# Replacements at an antibody interface with a family 4 glycosyltransferase

The target is a glycosyltransferase family 4 protein from Rhodobacterales, possibly a single domain of it: ETALKLMSVGRLVEKTGFDRLIAAMALLPQDLDWHWTHIGGGGLSDLLQDMAEDAGIAQRITWRGACDQPEVIAAMRASDLFVLPSRVAADGDRDGLPNVLMEAASQLLPILSTPVSAIPEFIDSGTHGLLSKDDPKALAEAILSLAHNPKMAQDMAEAALLRLRRDFGMDPGIAQLVTRLDTMLQGS

The starting binder is an antibody Fv with these heavy-chain and light-chain variable domains: VH: EVQLVESGGGLVQPKGSLKLSCAASGFFFDIYAMNWVRQAPGKGLEWVARIEPESDDYATYYADSVKDRFTISRDDSQSMLYLQMNNLKTEDTAMYYCVREFLGREGEELVTYFSYWGQGTLVTVSA VL: DIQMTQSTSSLSASLGDRVTISCRASQDISKYLNWYQQKPDGTVKVLIYYASNLRSGVPSRFSGSGSGTDYSLTISNLEQEDIATYFCQQTYSFPPTFGGGTKLEIK

Backbone model:
Amino acid sequence: ETALKLMSVGRLVEKTGFDRLIAAMALLPQDLDWHWTHIGGGGLSDLLQDMAEDAGIAQRITWRGACDQPEVIAAMRASDLFVLPSRVAADGDRDGLPNVLMEAASQLLPILSTPVSAIPEFIDSGTHGLLSKDDPKALAEAILSLAHNPKMAQDMAEAALLRLRRDFGMDPGIAQLVTRLDTMLQGS
Amino acid sequence: EVQLVESGGGLVQPKGSLKLSCAASGFFFDIYAMNWVRQAPGKGLEWVARIEPESDDYATYYADSVKDRFTISRDDSQSMLYLQMNNLKTEDTAMYYCVREFLGREGEELVTYFSYWGQGTLVTVSA
Amino acid sequence: DIQMTQSTSSLSASLGDRVTISCRASQDISKYLNWYQQKPDGTVKVLIYYASNLRSGVPSRFSGSGSGTDYSLTISNLEQEDIATYFCQQTYSFPPTFGGGTKLEIK
């Protein structure tokens, strides 16, 4: 049909793993039509953009910098796949469950992430999204699997939304996001 | 900017040993396979050794001419590549280049090439 | 091992000329062929990969062609900065092997 639209949100630092994602995108078949939009900046921004140029894929990536929540949600609604390739930092430091995963789930956006930190507490791989190893080959295989199986991807997105409502439904920010989605679907 | 800076070359007698180092910067070192390539004076290029990244268990490969004498290794935390050279022969006299490998795709084919090369470090094995 | 032969070891040409450098493999290598430039100061960079793909940042006057066992690198409109030695390399079968090189000089 049309290009696979990937998006990601996060700081451009070692623990967010976007270097692995760039390497993974460089391994995708050239005849796969895709575009990747990243929201967020950070200390590795210039280095990551240089890496994308070196790999010959810079023109297929949009680097948007920081955006407010309405802009992030709009980007999620315009996308086919959310990718968060988090890593454990060298010092073993860990984040809690990233809000961006809950935001993607609230918008019925299929999720590809990694089994680090608290992510597996929300995502059972194969049910609510896919959890891949953070190496480039594994990420590329997971992206291809989701690109070639849109029904599976949508089923997992629906399961993730259900889990979000059941386990996080009392969070006012999450409830508002889900309510706005329901309104848009009814009005369309 | 990608930089690969070799060091540790010098003059050594046959059967001696030498350890080469390559300091890498300007790229995410730990996801790339790394290589050593050498060039004897007035001659062409010869691939010497290869080490894969951690995701492929740091697998190592050697040219037949150096097998069992040379050992390639890496330290990803310091972005360093090494070549331990033992039982050196006069035929090992060469400029040794630290080389980064690129893996990508062209259509259905996986393609590879040596994307960045250092300036080299000279090893002279002379009696 | 696959042998790579560059039959011309040295080549002289004038500025503005069109120059073709040949490379022959000892067996079919299915376009798994790269071209490298080594400047007189020793600096090496990749120009062409997979027989005909131009590396980002390499001037468009460089082109590669060939299939099977026979490959060539062409430089159109030769410039002073093109003084270098050019090496082909196959990556079809392990170990990767290089041609003997073709040294290009400008008269």

Residues are numbered sequentially along each chain, not by an antibody convention. All structures are computed, and every gain, loss or preservation of binding is likewise a prediction rather than a measurement.

## The site

The site is largely helical. The target offers nonpolar side chains at Ala23, Ala26, Leu27, Leu47, Leu48, Met51, Ala55 and Pro136, with Leu28, Pro29 and Leu44 in loops. Among them lie acidic Asp19, Asp54 and Asp135, basic Arg20, Arg87 and Lys137, and polar Gln30.

In the starting complex, heavy-chain CDR-H1 lies against the target's Asp19, Arg20 and the patch around Leu47, while CDR-H2 reaches its Asp135. CDR-H3 covers the target's Leu27 to Gln30 and its Asp54 and Ala55, and light-chain CDR-L2 also meets that aspartate. Each candidate is built on the running best, initially the starting design, and compared with it.

## Heavy-chain Tyr32Ser

Heavy-chain Tyr32, in CDR-H1, only grazes the target's Met51. Its replacement by serine is predicted to be strongly deleterious, and the starting design stays. No reliable binding mode emerges. So slight a contact hardly explains the loss; the ring may instead support the surrounding binder loops.

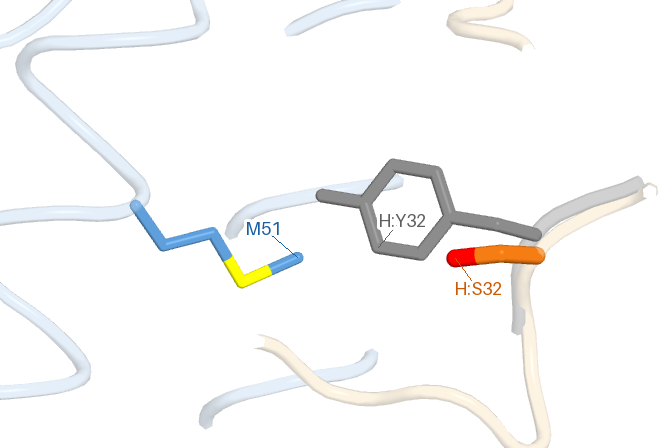
Heavy-chain Tyr32Ser beside target Met51, with the old side chain in gray, the new one in orange and target residues in blue. In every panel, a dashed line is a polar contact in that particular model; the text follows the consensus of the predictions, so the two can differ.

## Heavy-chain Ile31Val and Leu103Tyr

Heavy-chain Ile31 rests against the target's Arg20, and heavy-chain Leu103, in CDR-H3, against its Leu27. Replacing them with valine and tyrosine is predicted to be highly deleterious, so neither is kept. The complex cannot be modelled with confidence. Valine shortens one nonpolar contact and tyrosine may crowd the other, but the two effects cannot be separated.

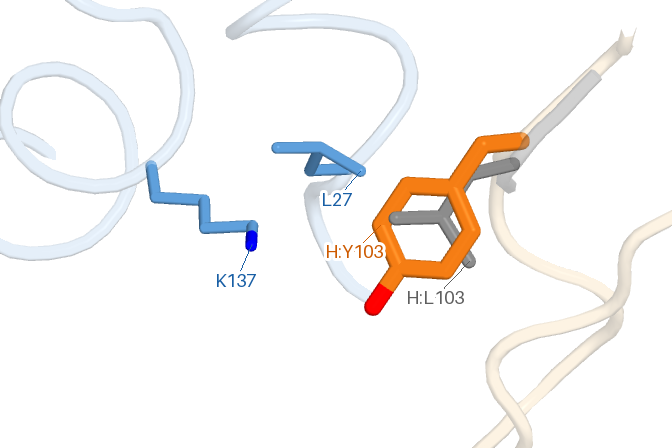
Heavy-chain Leu103Tyr with target Leu27 and Lys137.

## Heavy-chain Ile31Leu

Here heavy-chain Ile31, the neighbor of target Arg20, becomes its isomer leucine. The replacement is predicted to be beneficial and gives a new running best.

Leucine keeps that contact and also meets the target's Asp19 and Pro136. Branching farther from the backbone probably lets the same nonpolar volume fit this surface better. The gain comes although heavy-chain Glu106 loses a hydrogen bond to target Gln30 and heavy-chain Tyr116 loses its packing against target Asp54.

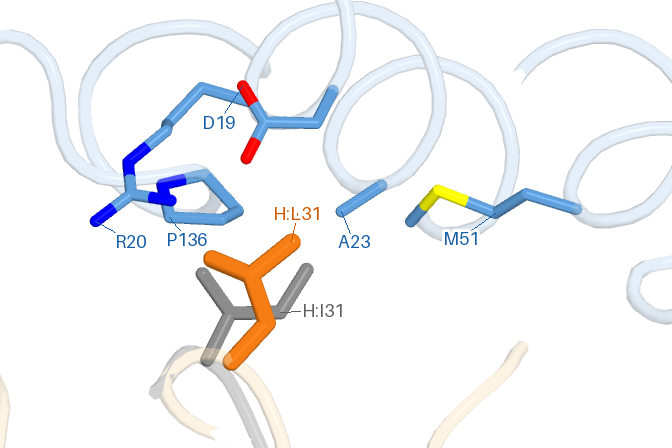
Heavy-chain Ile31Leu among target Asp19, Arg20, Ala23, Met51 and Pro136.

## Heavy-chain Asp30Arg

Heavy-chain Asp30 forms a salt bridge with the target's Arg20 but also sits near its like-charged Asp19. Reversing the charge with arginine is predicted to be severely deleterious, and the aspartate is retained. The candidate has no dependable placement on the target. Attraction to the target's arginine probably matters more than repulsion from its aspartate.

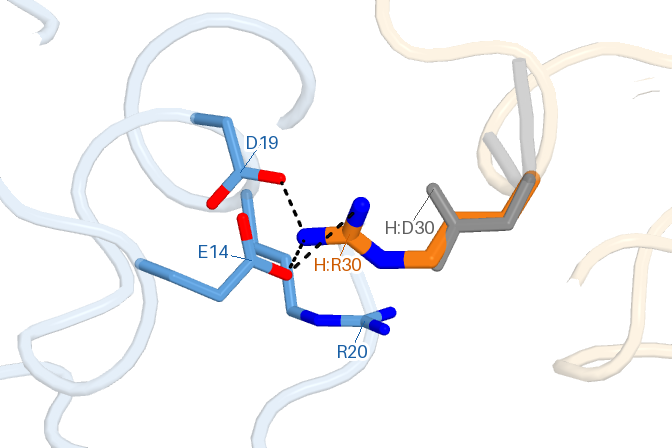
Heavy-chain Asp30Arg with target Glu14, Asp19 and Arg20.

## Heavy-chain Gly104Thr

Heavy-chain Gly104, in CDR-H3, makes only glancing contact with the target's Ala26 and Leu27. Threonine here is predicted to be beneficial and is carried forward.

Its own contacts are just as faint, but light-chain Arg55 gains a hydrogen bond to the backbone of target Asp54. The effect may be indirect: threonine allows fewer backbone conformations than glycine and could steady the loop.

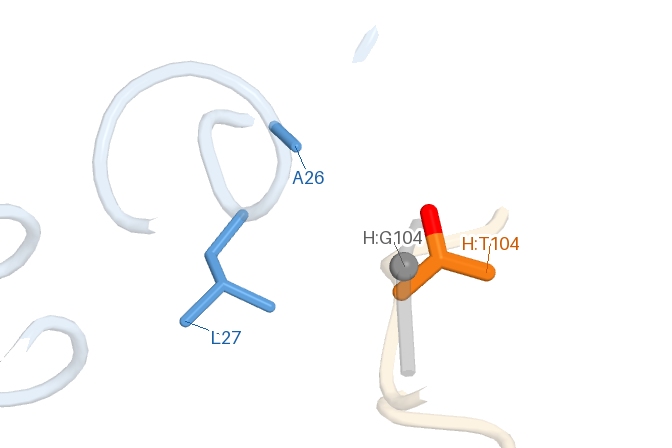
Heavy-chain Gly104Thr beside target Ala26 and Leu27.

## Heavy-chain Arg105Trp and light-chain Tyr92Lys

Heavy-chain Arg105 hydrogen-bonds to the backbone of target Leu27 and lies against that residue and Pro29. Light-chain Tyr92, in CDR-L3, has no persistent contact with the target. Changing them to tryptophan and lysine is predicted to be strongly deleterious, leaving the running best unchanged.

Tryptophan keeps the arginine's contacts and adds packing and a backbone hydrogen bond at target Leu28, while the lysine makes no lasting contact. These contacts do not explain the loss, which could stem from either replacement.

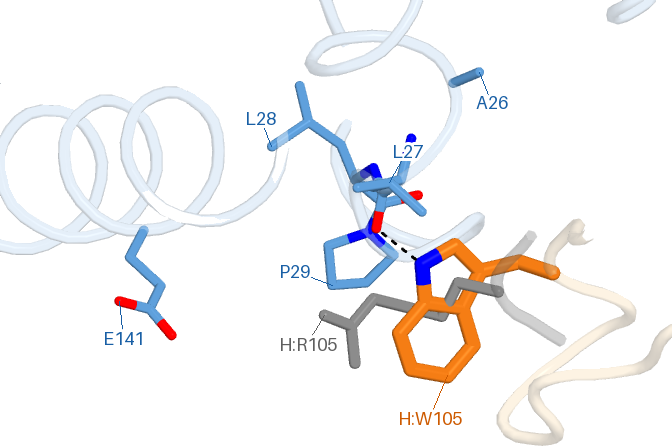
Heavy-chain Arg105Trp with target Ala26, Leu27, Leu28, Pro29 and Glu141.

## Heavy-chain Asp56Glu and Glu106Pro

Heavy-chain Asp56, in CDR-H2, scarcely reaches the target's Lys137, and heavy-chain Glu106 is again modelled with a hydrogen bond to target Gln30. With glutamate and proline in their respective places, the candidate is predicted to benefit and becomes the running best.

The longer acid forms a salt bridge with target Lys137. Proline gives up the hydrogen bond and merely brushes target Gln30, though it may stiffen CDR-H3. Either could account for the gain.

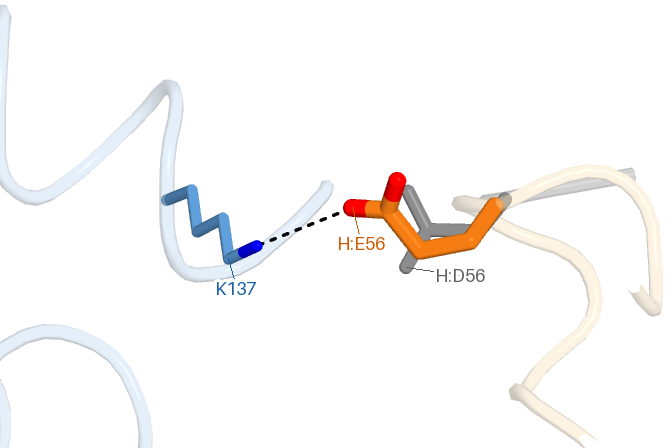
Heavy-chain Asp56Glu beside target Lys137.

## Heavy-chain Phe28Met

Heavy-chain Phe28 nestles among the target's Asp19, Leu44, Leu47, Leu48 and Met51. Methionine, though also nonpolar, is predicted to be highly deleterious and is not adopted.

It still touches target Asp19, Leu47 and Met51 but loses Leu44 and Leu48. A broad, rigid ring apparently covers this patch in a way that a narrow, flexible chain cannot.

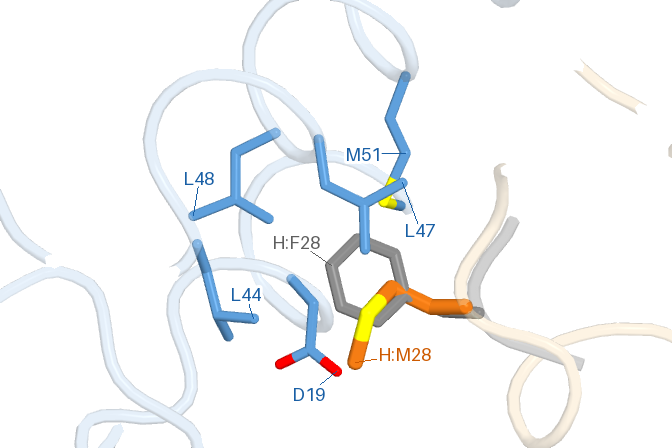
Heavy-chain Phe28Met among target Asp19, Leu44, Leu47, Leu48 and Met51.

## Heavy-chain Gly26Arg and Ser55Tyr

Heavy-chain Gly26 lies at the fringe of target Leu47, and heavy-chain Ser55, in CDR-H2, contacts target Asp135. Arginine at the first position and tyrosine at the second are together predicted to be beneficial, and both enter the running best.

The arginine remains peripheral, whereas the tyrosine extends from the target's Asp135 onto its Pro136. Aromatic rings often pack well against proline, a plausible source of the gain, although the arginine may contribute.

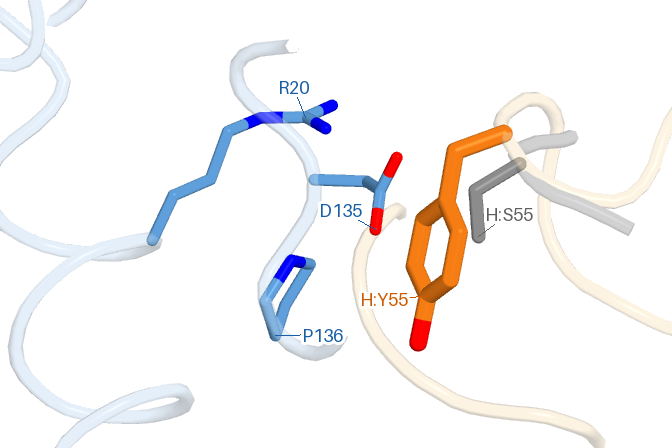
Heavy-chain Ser55Tyr with target Arg20, Asp135 and Pro136.

## Heavy-chain Tyr32His and Arg105Pro

Heavy-chain Tyr32 now skims target Met51 and Asp54, while heavy-chain Arg105 still engages target Leu27 and Pro29. Their replacement by histidine and proline is predicted to be deleterious, and the running best stands.

Histidine has no stable contact. Proline stays against target Leu27 and gains a hydrogen bond from its own backbone to target Gln30, but forfeits the bond to the Leu27 backbone and the contact with Pro29. Those losses, or the smaller ring at heavy-chain position 32, may be responsible.

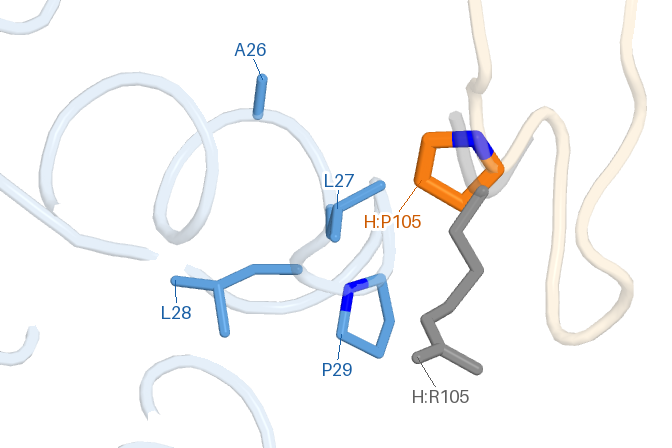
Heavy-chain Arg105Pro with target Ala26, Leu27, Leu28 and Pro29.

## Heavy-chain Arg26Tyr and Pro106Leu

Heavy-chain Arg26 and Pro106 lightly touch the target's Leu47 and Gln30, respectively. The prediction for tyrosine and leucine at these positions is deleterious, so both are set aside. The new contacts are equally marginal and offer no explanation; a loss of proline's restraint on the loop is one possibility.

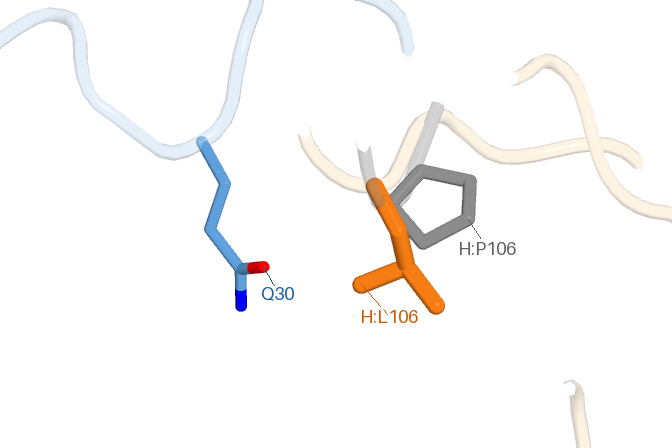
Heavy-chain Pro106Leu beside target Gln30.

## Heavy-chain Tyr32Ile and Phe102Leu

Heavy-chain Tyr32 borders target Met51 and Asp54, and heavy-chain Phe102, in CDR-H3, sits on target Ala55. Exchanging these rings for isoleucine and leucine is predicted to be strongly deleterious, and both rings stay.

Isoleucine makes no sustained contact, and leucine leaves target Ala55 and only grazes Asp54. Heavy-chain Phe28 also loses target Leu44. The rings may help seat their neighbors, though their separate shares are unknown.

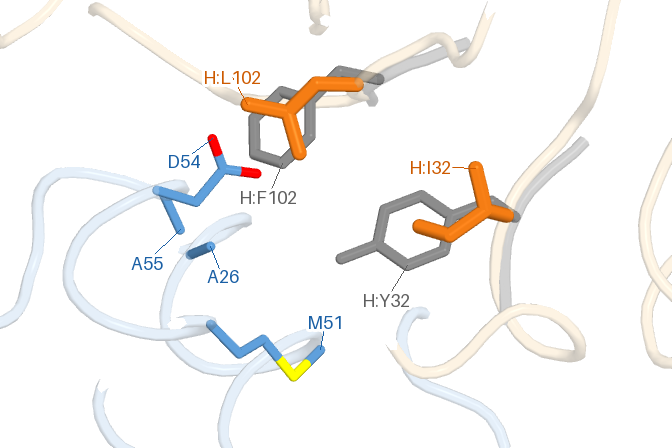
Heavy-chain Phe102Leu and Tyr32Ile with target Ala26, Met51, Asp54 and Ala55.

## Heavy-chain Asp30Phe and Tyr55Lys

Heavy-chain Asp30, still near target Asp19, now forms salt bridges with target Arg20 and Arg87. Heavy-chain Tyr55 covers target Asp135 and Pro136. Substituting phenylalanine and lysine is predicted to be severely deleterious, and the candidate is dropped.

No trustworthy arrangement of the complex results. Phenylalanine cannot pair with the target's arginines, and lysine offers no ring to its proline; either change might suffice.

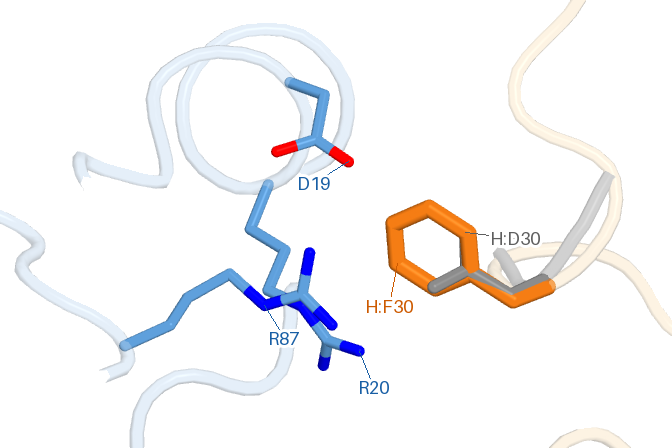
Heavy-chain Asp30Phe, laid onto the earlier design's pose, with target Asp19, Arg20 and Arg87.

## Heavy-chain Glu56Gln and Tyr116Arg

Heavy-chain Glu56 pairs with target Lys137, and heavy-chain Tyr116, in CDR-H3, hydrogen-bonds to target Asp54. Replacement with glutamine and arginine is predicted to be neutral, and the running best is kept.

Glutamine loses the salt bridge and hardly touches the target's lysine, while arginine gains a salt bridge to its aspartate. The changes may offset each other, or each may matter little.

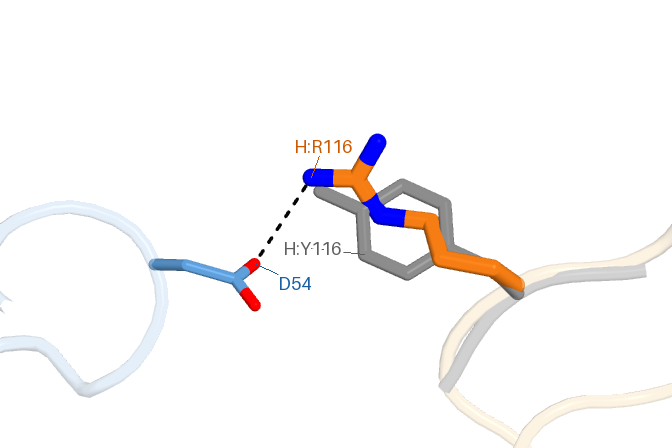
Heavy-chain Tyr116Arg beside target Asp54.

## Heavy-chain Leu31Lys and Leu110Pro

Heavy-chain Leu31 fits against target Asp19, Arg20 and Pro136, whereas heavy-chain Leu110, in CDR-H3, just reaches target Leu27 and Lys137. Lysine and proline in their places are predicted to be highly deleterious and go no further.

The binding mode becomes uncertain. Lysine would bring positive charge near target Arg20 and proline could distort CDR-H3, but neither is tested alone.

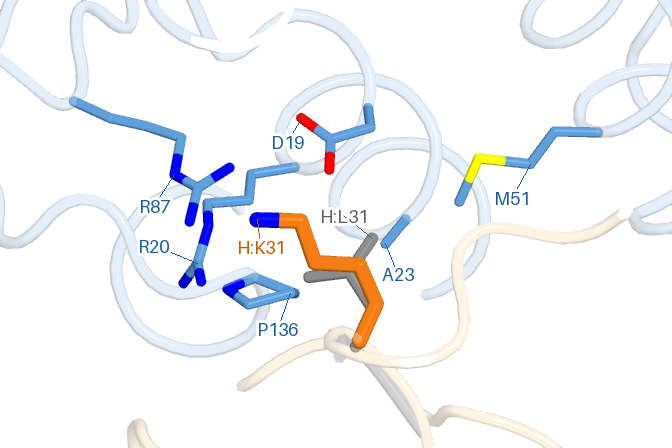
Heavy-chain Leu31Lys, laid onto the earlier design's pose, with target Asp19, Arg20, Ala23, Met51, Arg87 and Pro136.

## Light-chain Arg55Lys

Light-chain Arg55, in CDR-L2, forms a salt bridge with target Asp54 and a hydrogen bond to its backbone. Lysine is predicted to be neutral, so arginine remains. Both interactions survive, suggesting that a long, positively charged side chain is sufficient here.

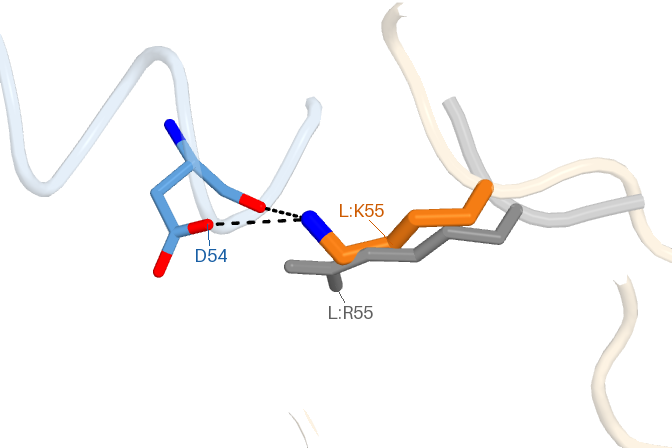
Light-chain Arg55Lys beside target Asp54.

## Heavy-chain Tyr55Ser and Thr104Gly

Heavy-chain Tyr55 lies over target Asp135 and Pro136, and heavy-chain Thr104 brushes target Ala26 and Leu27. Restoring the original serine and glycine is predicted to be strongly deleterious, and the running best holds.

Serine contacts only target Asp135, glycine remains marginal, and light-chain Arg55 loses its hydrogen bond to the backbone of target Asp54. That bond appeared with heavy-chain Thr104, which supports an indirect role for the threonine, although the missing ring may also be costly.

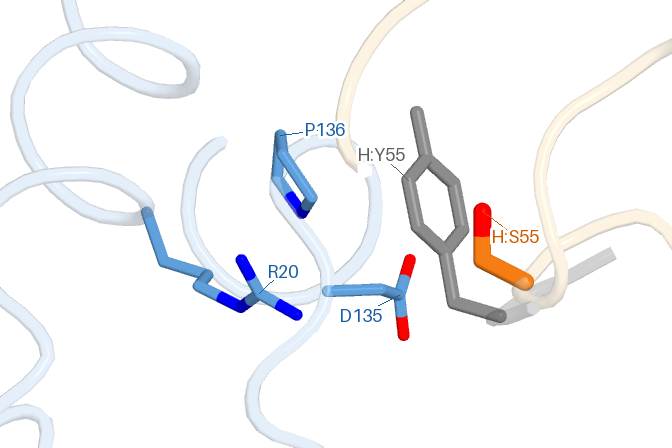
Heavy-chain Tyr55Ser with target Arg20, Asp135 and Pro136.

## The resulting design

The best design overall carries heavy-chain Gly26Arg, Ile31Leu, Ser55Tyr, Asp56Glu, Gly104Thr and Glu106Pro, with the light chain unchanged. Its interface is modelled with confidence, and it is predicted to bind far better than the starting design.

Its sequences are: VH: EVQLVESGGGLVQPKGSLKLSCAASRFFFDLYAMNWVRQAPGKGLEWVARIEPEYEDYATYYADSVKDRFTISRDDSQSMLYLQMNNLKTEDTAMYYCVREFLTRPGEELVTYFSYWGQGTLVTVSA VL: DIQMTQSTSSLSASLGDRVTISCRASQDISKYLNWYQQKPDGTVKVLIYYASNLRSGVPSRFSGSGSGTDYSLTISNLEQEDIATYFCQQTYSFPPTFGGGTKLEIK

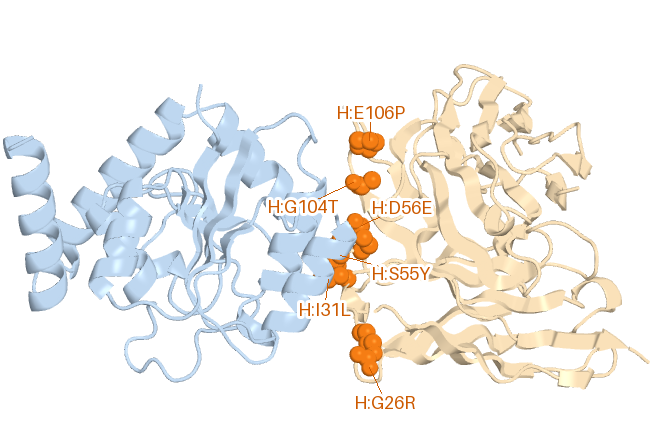
The whole final complex, with the target in pale blue, the binder in pale orange and the side chains that differ from the start as orange spheres.

## What the predictions favor at this site

In CDR-H1, the predictions favor an aromatic ring at heavy-chain position 28 for the target's leucine-rich patch, an acid at 30 for its Arg20 and Arg87, and leucine at 31 reaching its Pro136. Heavy-chain Tyr32 is best preserved despite its sparse contacts.

In CDR-H2, the favored design has heavy-chain Tyr55 on target Pro136 and heavy-chain Glu56 opposite target Lys137. In CDR-H3, it keeps heavy-chain Phe102 on target Ala55 and heavy-chain Leu103 and Arg105 against target Leu27, with heavy-chain Thr104 and Pro106 possibly steadying the loop. Of these, only Thr104 is tested alone.

Target Asp54 is met by positive charges and hydrogen-bond donors: heavy-chain Arg100, which is never varied, heavy-chain Tyr116, and either arginine or lysine at light-chain position 55.

The predictions argue against removing the acid at heavy-chain position 30, trading the interface's aromatic rings for smaller or more flexible side chains, and returning to glycine at heavy-chain position 104. They also caution against judging by contacts alone, since a candidate can gain contacts and still be predicted to bind less well.